# Reading a nanobody interface one mutation at a time: designs against a DUF5678 domain protein

The target is a DUF5678 domain-containing protein from the Parcubacteria group, and the binder is a nanobody. The structures and binding outcomes described here are all computed by a prediction model, not measured.

Target sequence: MSEKFIGKNIKLSLEFDRYLSKHPDTFKKIPKGACVVITVKGDDAFNRQSKILVDKTRTKTRKCIEARKEGSRWILQPSAV

Starting nanobody sequence: QVQLVESGGGLVQAGDSLRLSCAASGRLFDIIILAWFRQAPGKEREFVAAISWDGDSTYYADSVRGRFTISKDNAKNTVNLRMNSLKSEDTAIYYCAAQEPGFGYDEYGRPTSFYWGQGTQVTVSS

Predicted structure:
């Protein structure tokens, strides 16, 4: 994975963690132990790499949730894994 | 399930070097990124440096780029942070962190994408 991807992934992961802390109803929608793939509207290259990494994990047999950032909001949707 | 133990912190003078180590154990096969964060008193925890699990790629915060070096010993499952040209503003508790796809909980029960170590204190006297 590239340096650019690492930086963006960390930034978005921290943003998502902060969002969940402020939005307990959204946190409740995430199954315990779920695989989460982070994506962002408008960055297909990042989204493709993010999905590849999740697909390669040993835990990929679990149902995954896509956490998609759109502007200042986060949208949870089922992921094709 | 993932345990991270930092070591190597201490009191040093400005301009000195220091090497931190983080030993990772437990279920490691889903880890994709290892990182160092730091937190000074009264401030939010901030990112310092990261390395991919395979060791091939690194990323640094601007405040430490060129002074700090992150590296990984794959045989020992340790990640190291070599800190050169230390400044008083580098004073903080340094935390090792590991990321896997999914989420976890911090010590206060809040959601987080990272597993966290206990931290090691670095103090840089002027």
């Amino acid at each position: 994975m590239s340096e650019k991807f690492i930086g963006k992934n960390i930034k978005l992961s921290l943003e998502f963690d902060r969002y969940l802390s402020k939005h307990p109803d959204t946190f409740k929608k995430i199954p315990k132990g779920a695989c989460v793939v982070i994506t962002v509207k408008g960055d297909d290259a990042f989204n493709r790499q993010s999905k590849i990494l999740v697909d390669k994990t040993r835990t990929k047999t679990r149902k995954c949730i896509e956490a998609r950032k759109e502007g200042s909001r986060w949208i949870l949707q089922p992921s094709a894994v | 399930q993932v345990q991270l133990v930092e070591s190597g912190g201490g009191l040093v003078q400005a301009g000195d070097s220091l090497r931190l180590s983080c030993a990772a154990s437990g279920r490691l096969f889903d880890i994709i990124i290892l990182a160092w964060f730091r937190q000074a008193p009264g401030k939010e925890r901030e990112f310092v440096a990261a390395i991919s699990w395979d060791g091939d790629s690194t990323y640094y915060a601007d405040s430490v780029r060129g002074r700090f070096t992150i590296s990984k010993d794959n045989a020992k499952n340790t990640v190291n942070l070599r800190m050169n040209s230390l400044k008083s503003e580098d004073t903080a508790i340094y935390y090792c962190a590991a990321q896997e796809p999914g989420f976890g909980y911090d010590e206060y029960g809040r959601p987080t994408s990272f597993y966290w170590g206990q931290g090691t204190q670095v103090t840089v006297s002027s």

Residues are numbered sequentially along each chain. In the starting pose, the nanobody lies against the target's N-terminal helical region and the nearby strand and loops. Tyr59 in CDR2 packs on the target's Glu3, Ile6 and Gly7, while Arg65 in the framework forms a salt bridge with Glu3. In CDR1, Ile33 packs on Met1 and Ile6, and Asp30 reaches the target's Arg58 and Thr59. The long CDR3 covers much of the remaining surface: Phe103 and Tyr105 sit on Phe27, Phe114 packs on Ile10 and Leu14, and Ser113 hydrogen-bonds to Asp17.

Each mutant below is compared with the parent, the best-ranked design at that point. A mutation is carried forward only if its mutant becomes the new parent.

## 1. Asp30→Val

This CDR1 mutation leaves predicted binding about level, so the parent stays. Asp30 packs on the target's Thr57 and Thr59 and hydrogen-bonds to Thr59 and to the backbone of Arg58. Val30 cannot make those side-chain hydrogen bonds and only grazes Thr57. Since the outcome hardly moves, the polar contacts at this edge probably contribute little to the prediction.

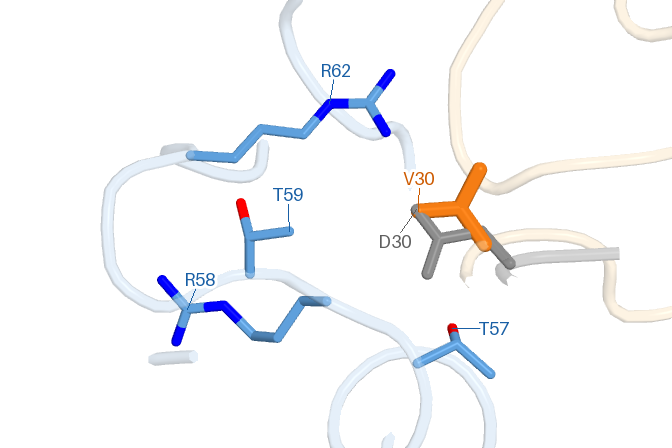
Close-up of Asp30→Val, with the old side chain in gray, the new one in orange and the target's Thr57, Arg58, Thr59 and Arg62 in blue. Only one of the repeated predictions is pictured each time, with dashes for its possible hydrogen bonds; the discussion ignores those that don't recur across predictions.

## 2. Tyr59→Trp

The Trp59 mutant underperforms its parent in silico and is not kept. Both aromatic side chains, in CDR2, pack on the target's Glu3, Ile6 and Gly7, so the contacts at this position do not explain the drop. Trp is larger, and may simply fit less comfortably here. Elsewhere, binder Thr112 loses its hydrogen bond to Asp17.

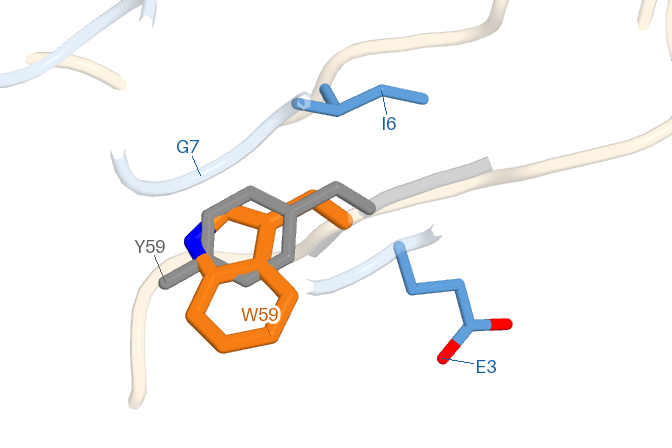
Close-up of Tyr59→Trp beside the target's Glu3, Ile6 and Gly7.

## 3. Pro111→Leu

Replacing this CDR3 proline with leucine is predicted to strengthen binding, and Leu111 becomes part of the parent. Pro111 packs on the target's Leu20 and Phe27; Leu111 turns to Val36 instead. Binder Phe103 also picks up Ser13 and Phe16, although Tyr105 leaves Phe27 and Thr112 loses its hydrogen bond to Asp17. A plausible reason for the gain is that leucine's longer, greasy side chain suits the hydrophobic Val36.

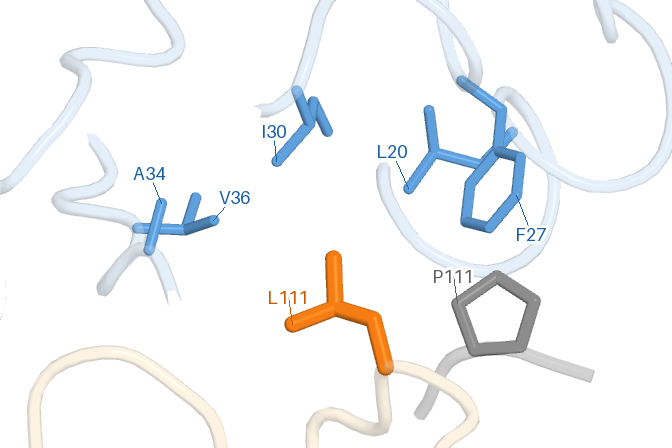
Close-up of Pro111→Leu, with the old binder laid onto the new pose and the target's Leu20, Phe27, Ile30, Ala34 and Val36 shown.

## 4. Phe29→Leu and Tyr105→Asn

Together, these CDR1 and CDR3 mutations are predicted to weaken binding, and neither is kept. In the parent, Phe29 packs on the target's Arg58 and Thr59, while Tyr105 packs on Gly33 and Ala34 and hydrogen-bonds to the backbone of Ala34. Leu29 has only a slight contact with Arg58, and Asn105 has little more with Lys32 and Gly33. Both replacements are smaller and lack an aromatic ring, which may account for the lost packing, but the pair cannot show which one matters more.

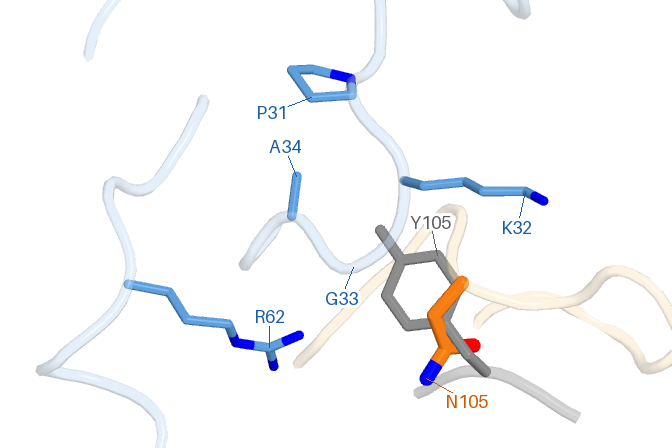
Close-up of Tyr105→Asn near the target's Pro31, Lys32, Gly33, Ala34 and Arg62.

## 5. Ser57→Glu and Tyr105→Gln

This double mutant shows a large predicted loss, and the parent is unchanged. In CDR2, Ser57 hydrogen-bonds to the backbone of the target's Met1; Glu57 gives that up and packs on Met1, Ser2 and Ile6. In CDR3, Gln105 loses Tyr105's packing and hydrogen bond, keeping only a faint contact with Lys32. A charged side chain against the greasy Met1 and Ile6 looks unfavorable, but the loss cannot be divided between the two mutations.

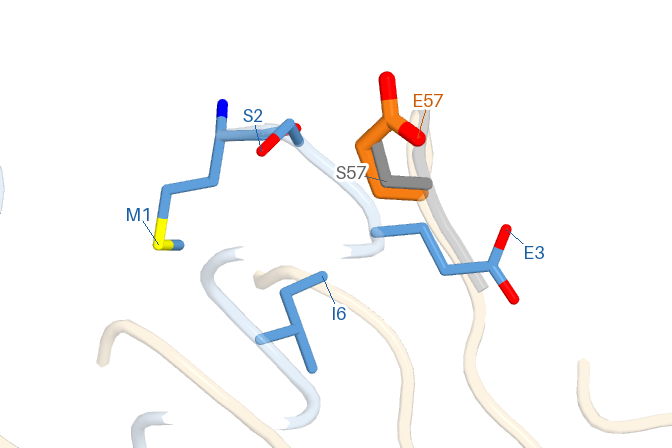
Close-up of Ser57→Glu with the target's Met1, Ser2, Glu3 and Ile6.

## 6. Pro101→Ala

With alanine at this CDR3 position, the mutant outperforms its parent in silico and replaces it. Pro101 packs on the target's Leu53, Val54 and Thr57, whereas Ala101 keeps only Thr57. Ser52 gains packing on Met1, but Ile32 gives up Met1 and Leu53. The contact changes therefore do not explain the improvement; one possibility is that the smaller alanine relieves a tight fit.

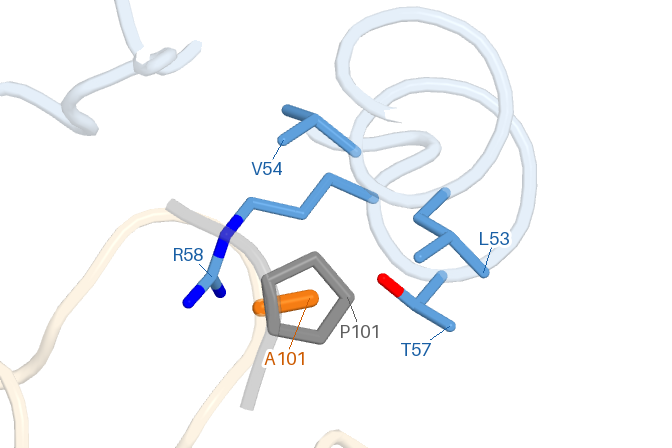
Close-up of Pro101→Ala beside the target's Leu53, Val54, Thr57 and Arg58.

## 7. Gly55→Asp

Predicted binding is essentially unchanged by this CDR2 mutation, which is not carried forward. Gly55 has no steady target contact, while Asp55 hydrogen-bonds to the backbone of Met1. At the same time, binder Ile33 stops packing on Ile6. The new polar contact may be offset by that lost hydrophobic one.

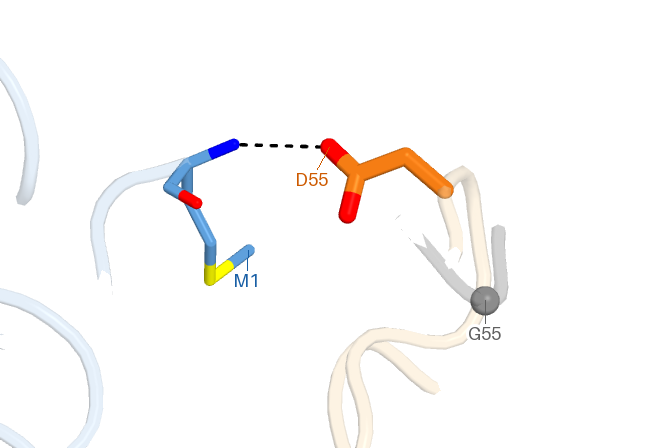
Close-up of Gly55→Asp near the target's Met1.

## 8. Asp30→Ser and Tyr59→Glu

Here the predicted loss is large, and both mutations are dropped. Ser30 has only slight contacts with the target's Thr57 and Arg62. Glu59 swaps Tyr59's packing on Glu3, Ile6 and Gly7 for packing on Lys4 and Ile6, plus hydrogen bonds to the backbone of Ile6 and Gly7. The whole pose shifts, and Ile33 and Ser52 leave Met1. Glu59 trades an aromatic ring for a negative charge in a region that contains the target's own Glu3, a likely source of trouble, though the mutations were made together.

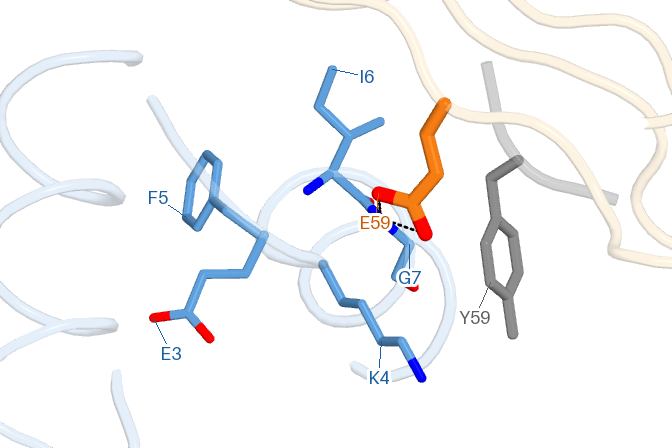
Close-up of Tyr59→Glu with the target's Glu3, Lys4, Phe5, Ile6 and Gly7.

## 9. Asp30→Glu and Ser113→Tyr

This pair is predicted to impair binding severely, so the parent remains. Glu30 gains a salt bridge with the target's Arg62 and hydrogen bonds to Thr59, including its backbone. In CDR3, Ser113 gives up its side-chain and backbone hydrogen bonds to Asp17; Tyr113 packs on Ser13, Val36 and Ile38 instead. Nearby, Phe103 loses Ser13 and Ile38. The bulky tyrosine may be crowding Phe103, but this mutant alone does not isolate its effect.

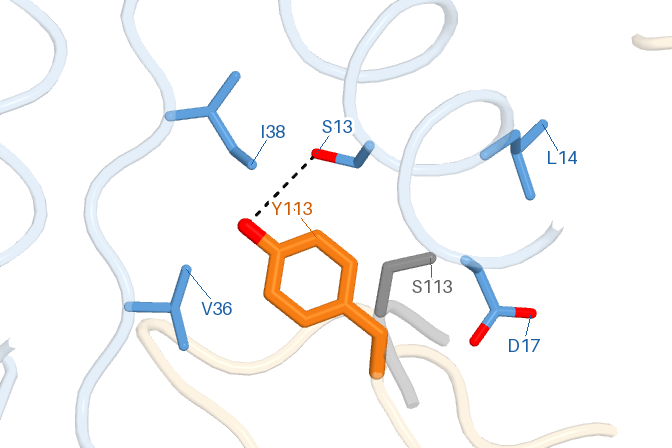
Close-up of Ser113→Tyr near the target's Ser13, Leu14, Asp17, Val36 and Ile38.

## 10. Ser57→Arg and Leu111→Tyr

The combination is predicted to weaken binding and is set aside. Arg57 loses Ser57's hydrogen bond to the backbone of Met1 and packs on the target's Ser2. Tyr111 still packs on Val36 and adds Phe16 and Leu20, yet Phe103 loses Phe16 and Ala101 loses Thr57. More contact at position 111 does not bring a better result here, perhaps because the larger ring displaces its neighbors. The share due to Arg57 is unknown.

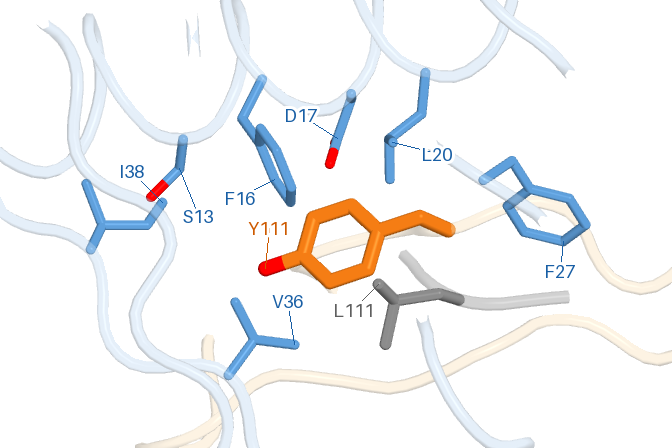
Close-up of Leu111→Tyr with the target's Ser13, Phe16, Asp17, Leu20, Phe27, Val36 and Ile38.

## 11. Asp30→Glu and Thr58→Ser

These two mutations produce no clear predicted change, and the parent keeps its place. Glu30 packs on the target's Arg58 and Thr59 and hydrogen-bonds to Thr59, including its backbone. Ser58, in CDR2, keeps the same marginal contact with Glu3 and Ile6 as Thr58. Glu30 is evidently tolerated in this pairing, which makes Ser113→Tyr the likelier cause of the heavy loss in mutant 9.

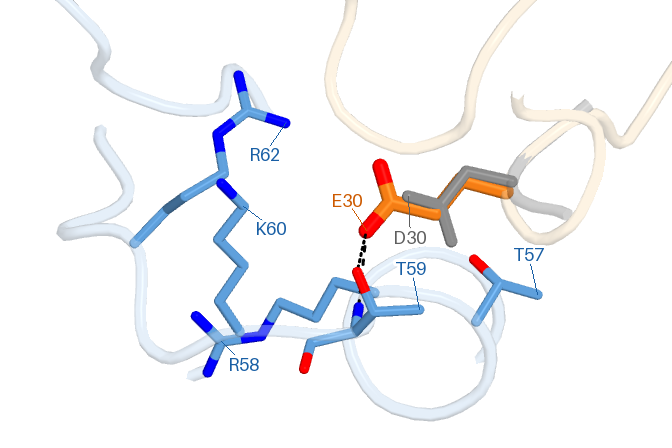
Close-up of Asp30→Glu beside the target's Thr57, Arg58, Thr59, Lys60 and Arg62.

## 12. Tyr59→Trp and Leu111→Pro

Returning proline to position 111 alongside Trp59 gives a predicted loss, and neither mutation is adopted. Trp59 packs on the target's Met1, Glu3, Phe5 and Ile6 and hydrogen-bonds to the backbone of Ser2. Pro111 leaves Val36 for Leu20, Ser21 and Phe27. The pose shifts, and Ile33 loses Met1 and Ile10. Both results agree in direction with the earlier single mutants at these positions, but their separate shares cannot be told.

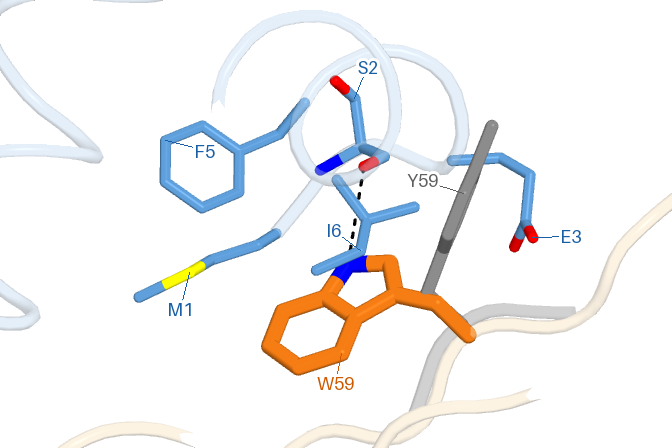
Close-up of Tyr59→Trp, with the old binder laid onto the new pose and the target's Met1, Ser2, Glu3, Phe5 and Ile6 shown.

## 13. Thr58→Ala

Alanine at this CDR2 position performs about as well as threonine in silico, so the parent stands. Thr58 only skims the target's Glu3 and Ile6, and Ala58 does the same. With so little contact before or after, a neutral outcome is unsurprising.

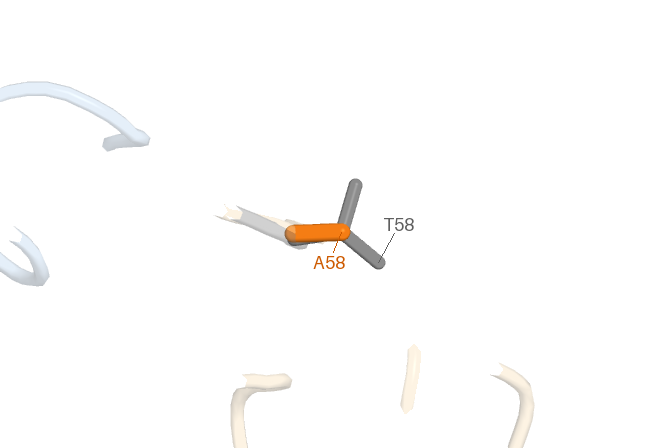
Close-up of Thr58→Ala, where no target residue is close enough to be drawn.

## 14. Asp30→Ser

On its own, this CDR1 mutation makes no real difference to predicted binding and is not kept. Asp30 packs on the target's Thr57 and Arg58; Ser30 retains Thr57. The site appears tolerant of losing its charge. That shifts suspicion for the large loss in mutant 8 toward Tyr59→Glu.

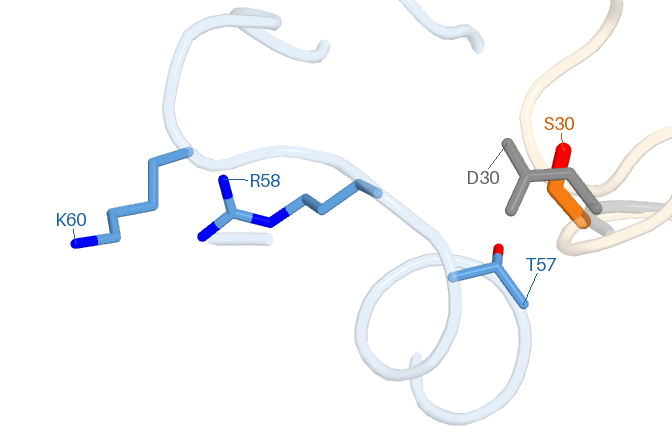
Close-up of Asp30→Ser with the target's Thr57, Arg58 and Lys60.

## 15. Gly102→Ile and Phe103→Asp

Changing these neighboring CDR3 residues brings a large predicted loss, and the parent is retained. Gly102 shares a backbone hydrogen bond with the target's Val36, while Phe103 packs on Ser13, Phe16, Val36 and Ile38. Ile102 packs on Cys35 and Thr57 instead. Asp103 keeps only Val36 from the old packing, adding hydrogen bonds to Ser13 and Val36, and the pose shifts. A charged side chain is a poor match for this largely hydrophobic patch, though Ile102 may contribute to the loss.

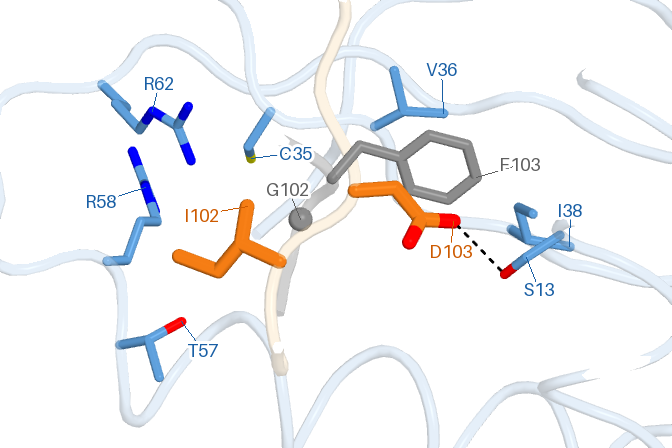
Close-up of Gly102→Ile and Phe103→Asp near the target's Ser13, Cys35, Val36, Ile38, Thr57, Arg58 and Arg62.

## 16. Glu100→Pro and Ser113→Pro

This CDR3 double mutant is predicted to improve binding, and both prolines enter the parent. Position 100 has no steady target contact before or after. Pro113 loses Ser113's hydrogen bonds to Asp17 but packs on the target's Ser13 and Asp17. Elsewhere, Ile32 regains Leu53 and Ala101 regains Val54. Proline's rigidity may help hold the loop in place, but the contacts do not establish this or separate the two mutations.

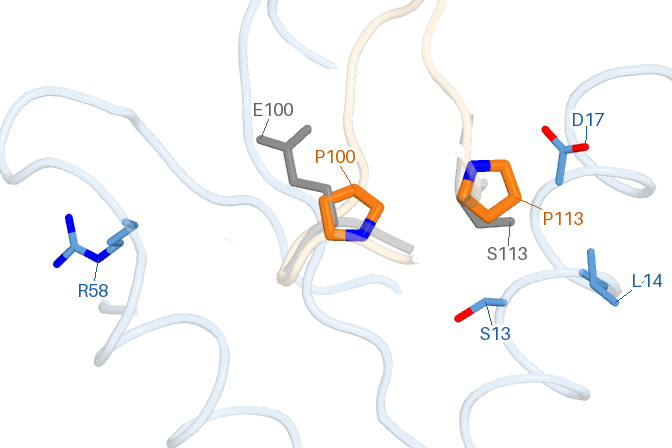
Close-up of Glu100→Pro and Ser113→Pro with the target's Ser13, Leu14, Asp17 and Arg58.

## The final design

The last parent is the overall best, with a large predicted gain over the starting nanobody. It carries Glu100→Pro, Pro101→Ala, Pro111→Leu and Ser113→Pro, all in CDR3.

Final nanobody sequence: QVQLVESGGGLVQAGDSLRLSCAASGRLFDIIILAWFRQAPGKEREFVAAISWDGDSTYYADSVRGRFTISKDNAKNTVNLRMNSLKSEDTAIYYCAAQPAGFGYDEYGRLTPFYWGQGTQVTVSS

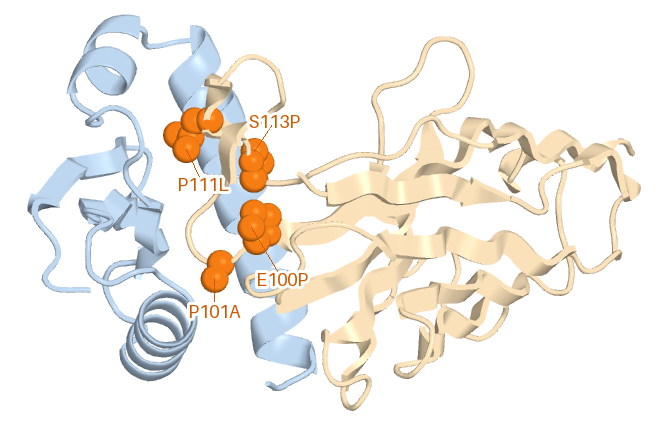
The whole final complex, with the target in pale blue, the binder in pale orange and the side chains that differ from the start as orange spheres.

## What this target wants from a binder

The predictions favor a mostly hydrophobic CDR3 against the target's helix and strand. Phe103 covers Ser13, Phe16, Val36 and Ile38, and an acidic replacement there belongs to a badly losing pair. At position 111, leucine against Val36 is favored over proline; tyrosine was tried only in a losing pair. Alanine is favored over proline at 101. At 113, a compact proline is part of a winning pair, while bulky tyrosine is the likely culprit in a heavy loss.

In CDR2, Tyr59 is worth keeping against Glu3, Ile6 and Gly7: tryptophan is predicted to be worse, and glutamate probably much worse. Small, polar Ser57 suits the backbone of Met1, and both charged replacements appear in losing pairs. Tyr105 likewise seems worth keeping beside Gly33 and Ala34, though its smaller polar replacements were never tested alone.

Positions 30 and 58 look permissive, so they offer little leverage on predicted binding. The broader caution is to avoid placing charge against the hydrophobic surface, and not to assume that more contacts mean a better design.